Designing a minibinder for a Corallococcus MGMT family protein

Target, an MGMT family protein from Corallococcus (possibly a single domain of it): MPPKKPAAAPLPFHESVMHQVRSIPRGEVRSYAQVALYAGRPGGARGVGRELKLLPGTRTQVPWWRVIRSDGTLAPPVAHEQARRLRLEGVTVSERGQVFRVALKDREDG

Starting minibinder: MPPRELTPAEIERVLEELVRRRSGPRRRNAESLLRRFRAYVAHPGDDRADDVRMVIGVVADYEDIADPTMRSLIASLERLLAQ

Modelled complex:
């Protein structure tokens, strides 16, 4: 009889969010809602945004720029920098007025 | 040695100097932080505090966070936003 694996404690939401964001490949994007779903909190998109803001000084270890809004738009305070990083990864980001949006061809279905 | 706590006026002056001394993405991000900081000070609120937190993370990506001035800036901003 194979030994049972010990039950792993559930990850706190912030650790689950970091794990999911860290796993987004270069050149791909996910919405806040998708990250929340895979982190185990469907409907927790605002919570994902909050968790990503809690990482000053360690933010460079998580590819936060690969997380976008469900409609494909980028968050205004960081949109220029986010677009810059995404474009370096081959993601098409359009700018119309002050709104930055990832092209549909570069988004996963939500 | 603990970082010195900066007043809001001192924070603004450090951010203005950061903007002046940088170019390219570093300058653009410092300008965003300064703009969001000013907006927060003028009309404090959770959304404006969140905007500042978001841009602090980006600025910290580009700066030497072991530098005493940067440490003081980041610590002072975090303290101000926690009020």
């Amino acid at each position: 009889m194979p030994p049972k694996k010990p039950a792993a404690a559930p990850l706190p939401f912030h650790e689950s969010v970091m794990h999911q964001v860290r796993s987004i490949p270069r050149g791909e994007v996910r919405s806040y809602a998708q990250v929340a779903l895979y982190a185990g909190r469907p409907g927790g998109a605002r919570g994902v945004g909050r968790e990503l803001k809690l990482l000053p000084g360690t933010r460079t270890q998580v590819p936060w720029w690969r997380v976008i809004r469900s409609d494909g738009t980028l968050a205004p305070p960081v949109a220029h920098e986010q677009a810059r990083r995404l474009r370096l990864e081959g993601v098409t980001v359009s700018e119309r007025g002050q709104v930055f949006r990832v092209a549909l061809k570069d988004r996963e279905d939500g | 040695m603990p970082p010195r706590e900066l007043t809001p006026a001192e924070i603004e002056r450090v951010l203005e100097e950061l903007v002046r001394r940088r170019s390219g993405p570093r300058r653009r991000n410092a300008e965003s932080l300064l703009r969001r900081f000013r907006a927060y000070v003028a009309h404090p609120g959770d959304d404006r505090a969140d905007d500042v937190r978001m841009v602090i993370g980006v600025v910290a990506d580009y700066e030497d966070i072991a530098d005493p001035t940067m440490r003081s800036l980041i610590a002072s901003l975090e303290r101000l936003l926690a009020q």

All structures and outcomes here come from computed models of the interface, and none is measured.

1. Q: Assuming the p.Arg36Phe variant were built, would it be expected to bind better than the starting design, our first reference? A: Most likely, yes. Arg36, in the binder's second helix, rests against Pro77 in a target loop. Phenylalanine keeps that contact and also reaches the neighbouring Pro76. Proline rings often pair well with aromatic faces, so a flat, nonpolar side chain probably suits this spot better than a flexible, charged one. This design becomes the reference.

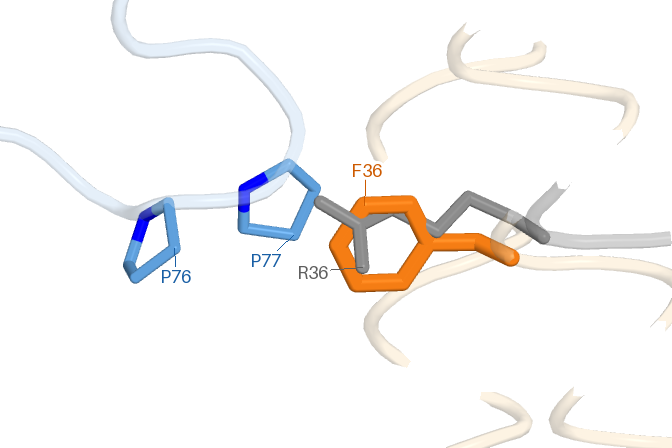
The p.Arg36Phe mutation beside target Pro76 and Pro77, with the old side chain in gray, the new one in orange and target residues in blue. Each close-up shows one of several predicted models, with close polar atoms joined by dashes; the text follows the consensus of the predictions, so the two can differ.

2. Q: Is the design with p.Asp51Tyr and p.Arg53Ala a predicted improvement over the reference? A: No, it is a large step backward. Both positions lie in the binder's third helix, where Asp51 sits against target Pro77 and Arg53 just grazes target Lys53 and Leu54. The variant cannot be placed reliably on the target, so its contacts are unknown. Tyrosine may be too bulky beside Pro77, or the long arginine may be missed, but the paired mutations cannot be judged separately. Neither is kept.

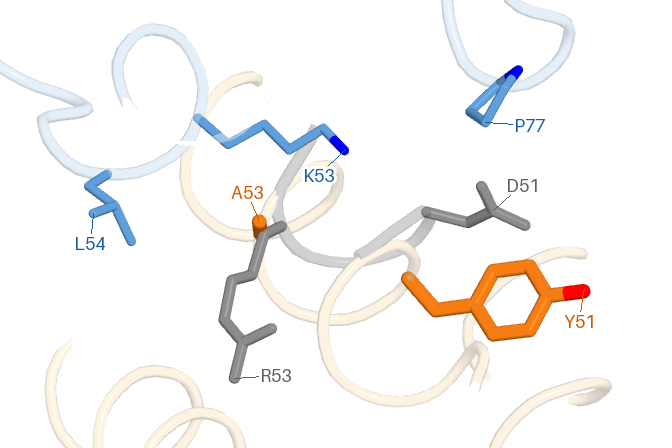
The p.Asp51Tyr and p.Arg53Ala variant laid onto the earlier design's pose, with target Lys53, Leu54 and Pro77.

3. Q: Does p.Asn29His favour or disfavour predicted binding? A: It strongly disfavours it. Asn29, in the binder's second helix, lies against target Glu81 and hydrogen bonds to it. Histidine does both as well, but binder Pro25, a turn away, loses its contact with target Arg84. The larger ring may nudge this end of the helix away from the target, although the contacts hardly account for so large a drop. Preserving a hydrogen bond does not guarantee an equivalent fit. Asn29 stays.

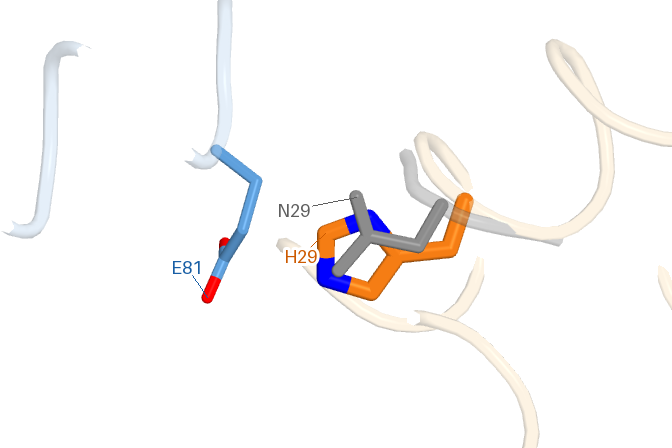
The p.Asn29His mutation with target Glu81.

4. Q: Are p.Arg53Gln and p.Glu78Ile together expected to hurt or help binding? A: They hurt badly. Binder Arg53 only brushes target Lys53 and Leu54, and Glu78, in the binder's fourth helix, has no lasting contact with the target. Yet with a neutral amide at the first position and a branched, nonpolar group at the second, the model finds no dependable binding arrangement. The old contacts do not explain this. The lost charges might matter to the binder's own structure. The reference is unchanged.

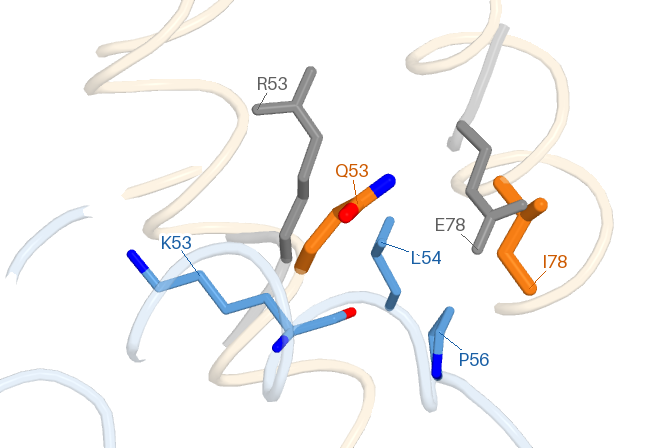
The p.Arg53Gln and p.Glu78Ile design, with target Lys53, Leu54 and Pro56.

5. Q: If a design with p.Arg53Met and p.Glu78Asp were made, would it be expected to beat the reference? A: Probably not; it would fall far short. Methionine retains much of arginine's length without its charge, while aspartate keeps the negative charge at binder position 78, away from the interface. Again the placement on the target is uncertain. Alanine, glutamine and methionine at binder position 53 all accompany large setbacks, suggesting that arginine matters more than its light contact implies. Each comes with a second mutation, however, so this remains an inference. Both mutations are dropped.

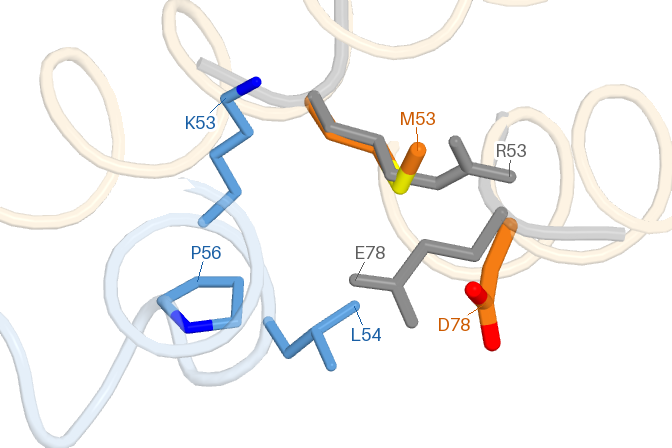
The p.Arg53Met and p.Glu78Asp variant overlaid on the earlier pose, with target Lys53, Leu54 and Pro56.

6. Q: Does p.Tyr62Ser improve on the reference in predicted binding? A: No, it is much worse. Tyr62, in the binder's third helix, leans on Glu81 and hydrogen bonds to both Glu81 and Arg84 of a target helix. With serine, no convincing complex emerges. Serine also has a hydroxyl, but it probably cannot reach the same partners, and it offers no ring to cover the surface beneath. Tyr62 is retained.

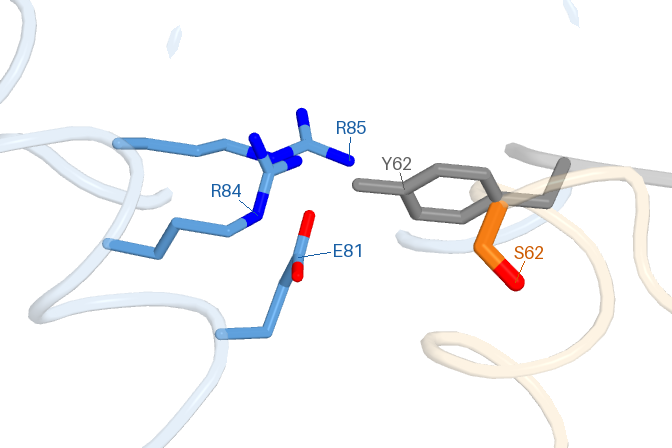
The p.Tyr62Ser mutation with target Glu81, Arg84 and Arg85.

7. Q: In the model, do p.Val55Ala and p.Val58Ile together favour or disfavour binding? A: They disfavour it. In the binder's third helix, Val55 packs against target Pro77, whereas alanine only skims Pro77 and Val78. Ile58 meets the same target residues as Val58, namely Trp64, Val78 and Glu81. Elsewhere, binder Arg53 settles against target Lys53, but binder Asn29 loses its hydrogen bond to Glu81. Isoleucine's extra bulk may disturb Glu81, or the thinner packing at position 55 may be costly; this pair cannot tell us which. The reference stands.

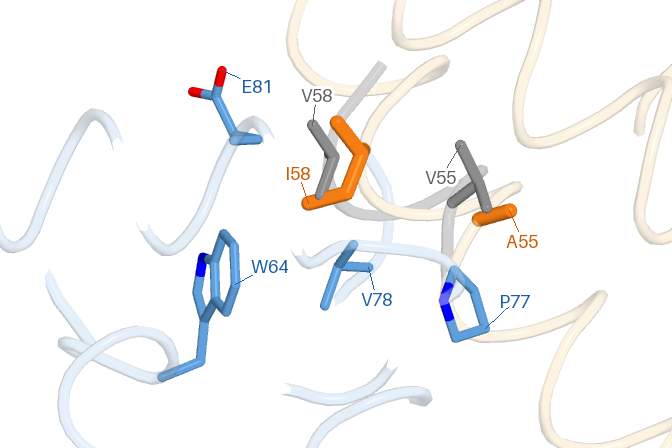
The p.Val58Ile and p.Val55Ala mutations with target Trp64, Pro77, Val78 and Glu81.

8. Q: Would p.Phe36Arg with p.Asp47Arg hurt or help predicted binding? A: It would hurt. Restoring arginine at binder position 36 gives up target Pro76 and leaves only Pro77, undoing the gain of design 1. In the third helix, Asp47 lightly touches target Arg46, while Arg47 makes no consistent contact. Like charges could be keeping those arginines apart, but the reversal at position 36 may be enough to explain the result. Phe36 and Asp47 remain.

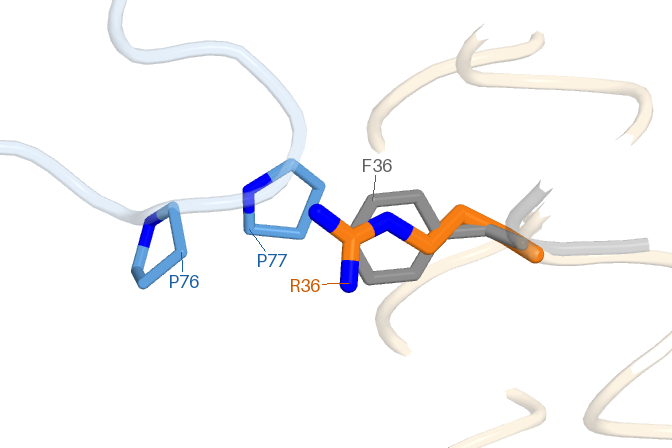
The p.Phe36Arg mutation beside target Pro76 and Pro77.

9. Q: Supposing the p.Ile65Glu variant were built, should we expect it to outdo the reference at binding? A: Probably not; it would trail by a wide margin. Ile65, in a binder loop, has no steady partner on the target. Glutamate forms a salt bridge with target Arg59, but binder Ser32 loses its hydrogen bond to the backbone of target Pro77. The binder may shift to make the new pairing, or isoleucine may support its fold. An added salt bridge can come at a cost elsewhere, and Ile65 is kept.

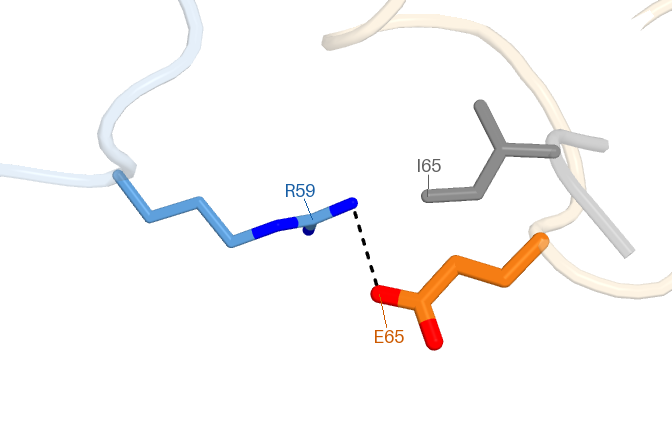
The p.Ile65Glu mutation with target Arg59, the old binder laid onto the new pose.

10. Q: Is the p.Asp61Phe design predicted to be an improvement? A: No, it is a major step backward. Asp61, in the binder's third helix, forms a salt bridge with target Arg85. The phenylalanine variant has no trustworthy position on the target. Removing Arg85's charge partner and inserting a bulky, nonpolar ring probably makes a poor match here, unlike the aromatic substitution beside the prolines. The mutation is discarded.

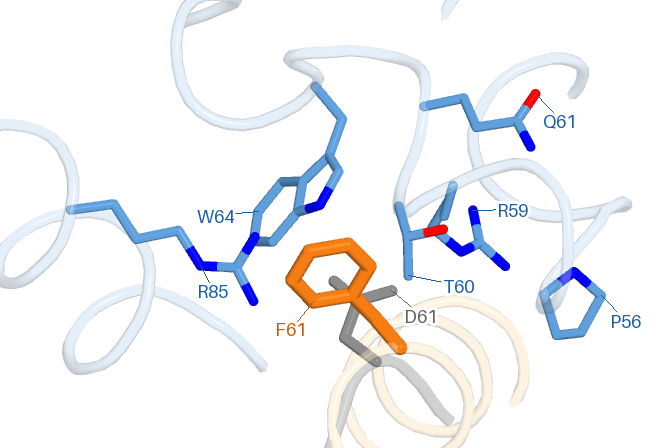
The p.Asp61Phe variant laid onto the earlier pose, with target residues including Arg59, Trp64 and Arg85.

11. Q: Do p.Val55Ala and p.Asp61Glu favour or disfavour modelled binding? A: Together they favour it. As in design 7, Ala55 trades valine's packing on target Pro77 for a faint touch on Pro77 and Val78. Glu61 preserves the salt bridge with target Arg85 and adds a hydrogen bond to target Trp64. Its extra methylene plausibly lets the same acidic group reach both partners. Neither mutation is tested alone, though, so the gain belongs to the pair. Both enter the new reference.

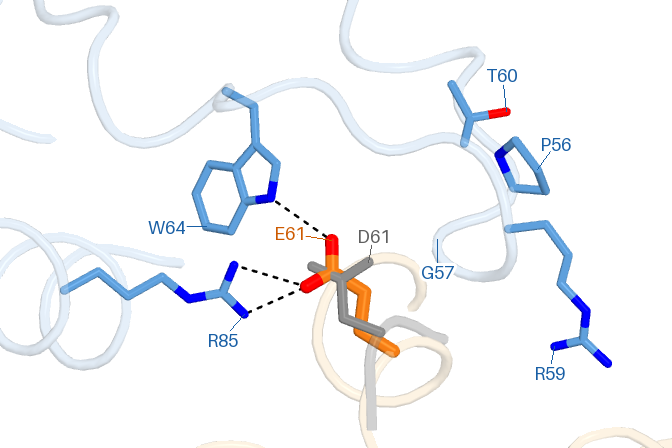
The p.Asp61Glu mutation with target residues including Arg59, Trp64 and Arg85.

12. Q: Are p.Ala55Trp and p.Gly57Ala predicted to hurt or help? A: They hurt severely. Binder Ala55 sits at the edge of target Pro77 and Val78, while binder Gly57, also in the third helix, has no regular target contact. With both enlarged, the model cannot settle on a bound arrangement. Tryptophan may overfill a space that accommodates valine or alanine, though the added methyl at position 57 could also interfere. Neither mutation is carried forward.

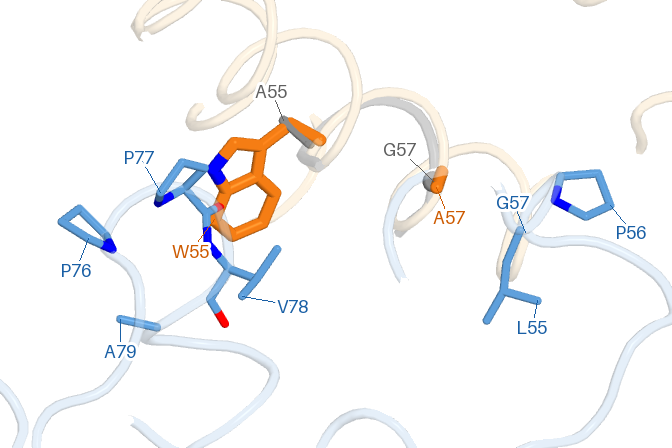
The p.Ala55Trp and p.Gly57Ala variant overlaid on the earlier pose, with target residues including Pro56, Gly57, Pro77 and Val78.

13. Q: Assuming the p.Ala60Gly design were made, would its predicted binding beat that of the reference? A: Probably not; it would be far weaker. Ala60, in the binder's third helix, makes only glancing contact with target Pro56 and Gly57. Removing its methyl group leaves the docking uncertain. Glycine tends to loosen helices, which might matter in this particular sequence, but such slight contacts do not explain the size of the loss. The reference holds.

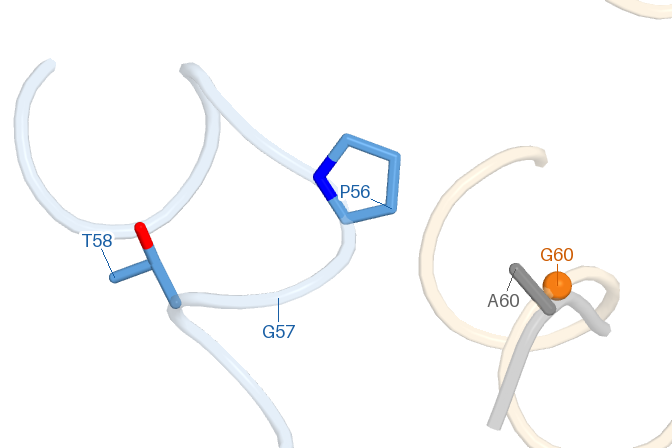
The p.Ala60Gly mutation with target Pro56, Gly57 and Thr58.

14. Q: Do p.Arg28Lys and p.Met54Thr give a computed improvement in binding? A: No, they are a big step back. Arg28, in the binder's second helix, only skirts target His80 and Arg84 in the reference. Met54, in the third, spreads across target Lys53, Ala75 and Pro77. The variant yields no reliable complex. Lysine conserves the charge, whereas short, polar threonine seems unlikely to fill methionine's place. That makes position 54 the likelier cause, although it is not isolated. Both original residues stay.

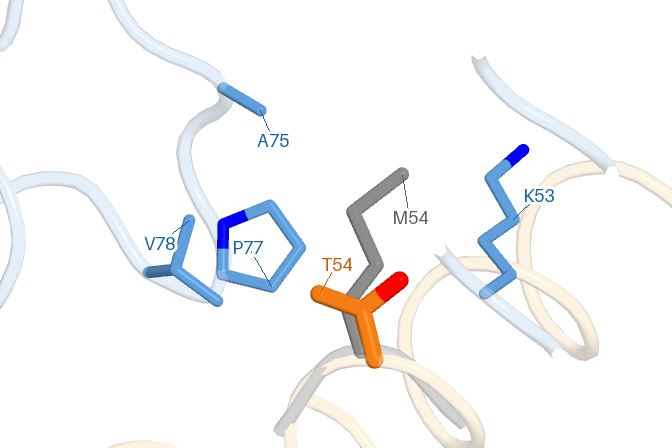
The p.Met54Thr mutation, with the variant laid onto the earlier pose beside target Lys53, Ala75, Pro77 and Val78.

15. Q: Is p.Phe36Gln expected to favour or disfavour binding? A: It disfavours it. Binder Phe36 covers target Pro76 and Pro77, but glutamine, like the original arginine, meets only Pro77. Since a neutral polar side chain also falls behind, phenylalanine's advantage probably comes from its ring spanning the prolines, beyond simply removing a charge. Phe36 is retained.

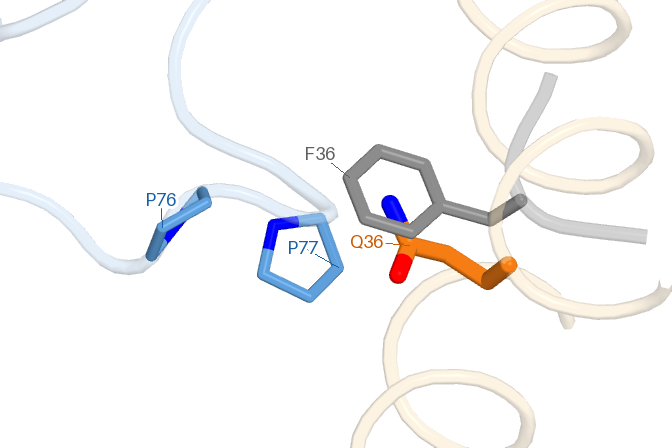
The p.Phe36Gln mutation beside target Pro76 and Pro77.

16. Q: Do p.Ile56Ala and p.Ala60Gly together hurt or help predicted binding? A: They help. Binder position 56, in the third helix, has no persistent target contact before or after, and Gly60 gives up alanine's light touch on target Pro56 and Gly57. Farther along the helix, binder Asp47 gains a salt bridge with target Arg46. Because p.Ala60Gly alone fares so poorly in design 13, p.Ile56Ala makes the difference when Gly60 is present, though its effect alone is unknown. The two positions are a turn apart, and shrinking both may let the helix seat differently. Both mutations are kept.

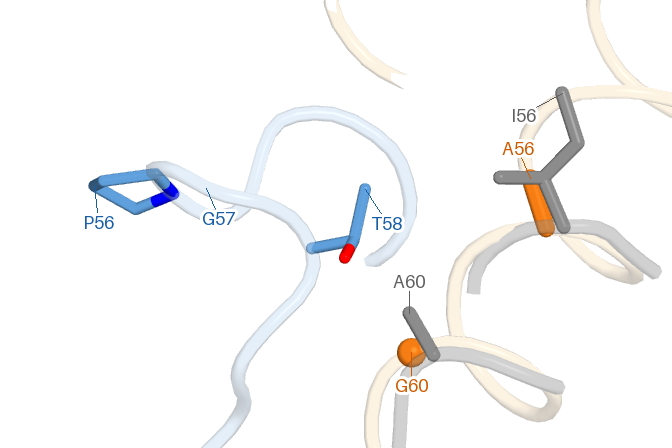
The p.Ala60Gly and p.Ile56Ala mutations with target Pro56, Gly57 and Thr58.

Design 16 is the best overall. It carries p.Arg36Phe, p.Val55Ala, p.Ile56Ala, p.Ala60Gly and p.Asp61Glu, has a confidently modelled interface, and is predicted to bind far better than the starting design.

Final minibinder: MPPRELTPAEIERVLEELVRRRSGPRRRNAESLLRFFRAYVAHPGDDRADDVRMAAGVVGEYEDIADPTMRSLIASLERLLAQ

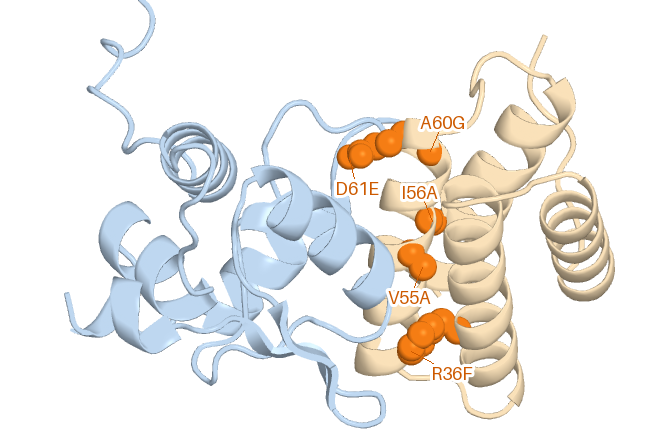
The whole final complex, with the target in pale blue, the binder in pale orange and the side chains that differ from the start as orange spheres.

What does this target want from a binder? The predictions favour close, largely nonpolar packing on its loop from Ala75 to Val78. Aromatic Phe36 on the binder covers the prolines, long Met54 lies across the loop, and compact Val58 fits by target Val78 and Trp64. Binder Asp51 also rests on Pro77, and Ser32 hydrogen bonds to that residue's backbone.

On the target helix bearing Glu81, Arg84 and Arg85, the predictions favour polar groups with the right reach: a small amide at binder position 29, tyrosine at 62, and an acid at 61, where glutamate also meets Trp64. Binder Pro25 and Arg28 add packing on target Arg84 and His80. At the other side of the interface, binder Asp47 and Asp50 pair with target Arg46 and Arg50, while binder Arg53 lies against target Lys53.

The modelled results argue against arginine or glutamine at binder position 36, histidine at 29, serine at 62, phenylalanine at 61 and glutamate at 65. Less certainly, because the mutations come in pairs, they discourage bulky rings at 51 and 55, shortening Met54 and replacing Arg53. Glycine at 60 is favoured only alongside alanine at 56, so those positions are best judged together.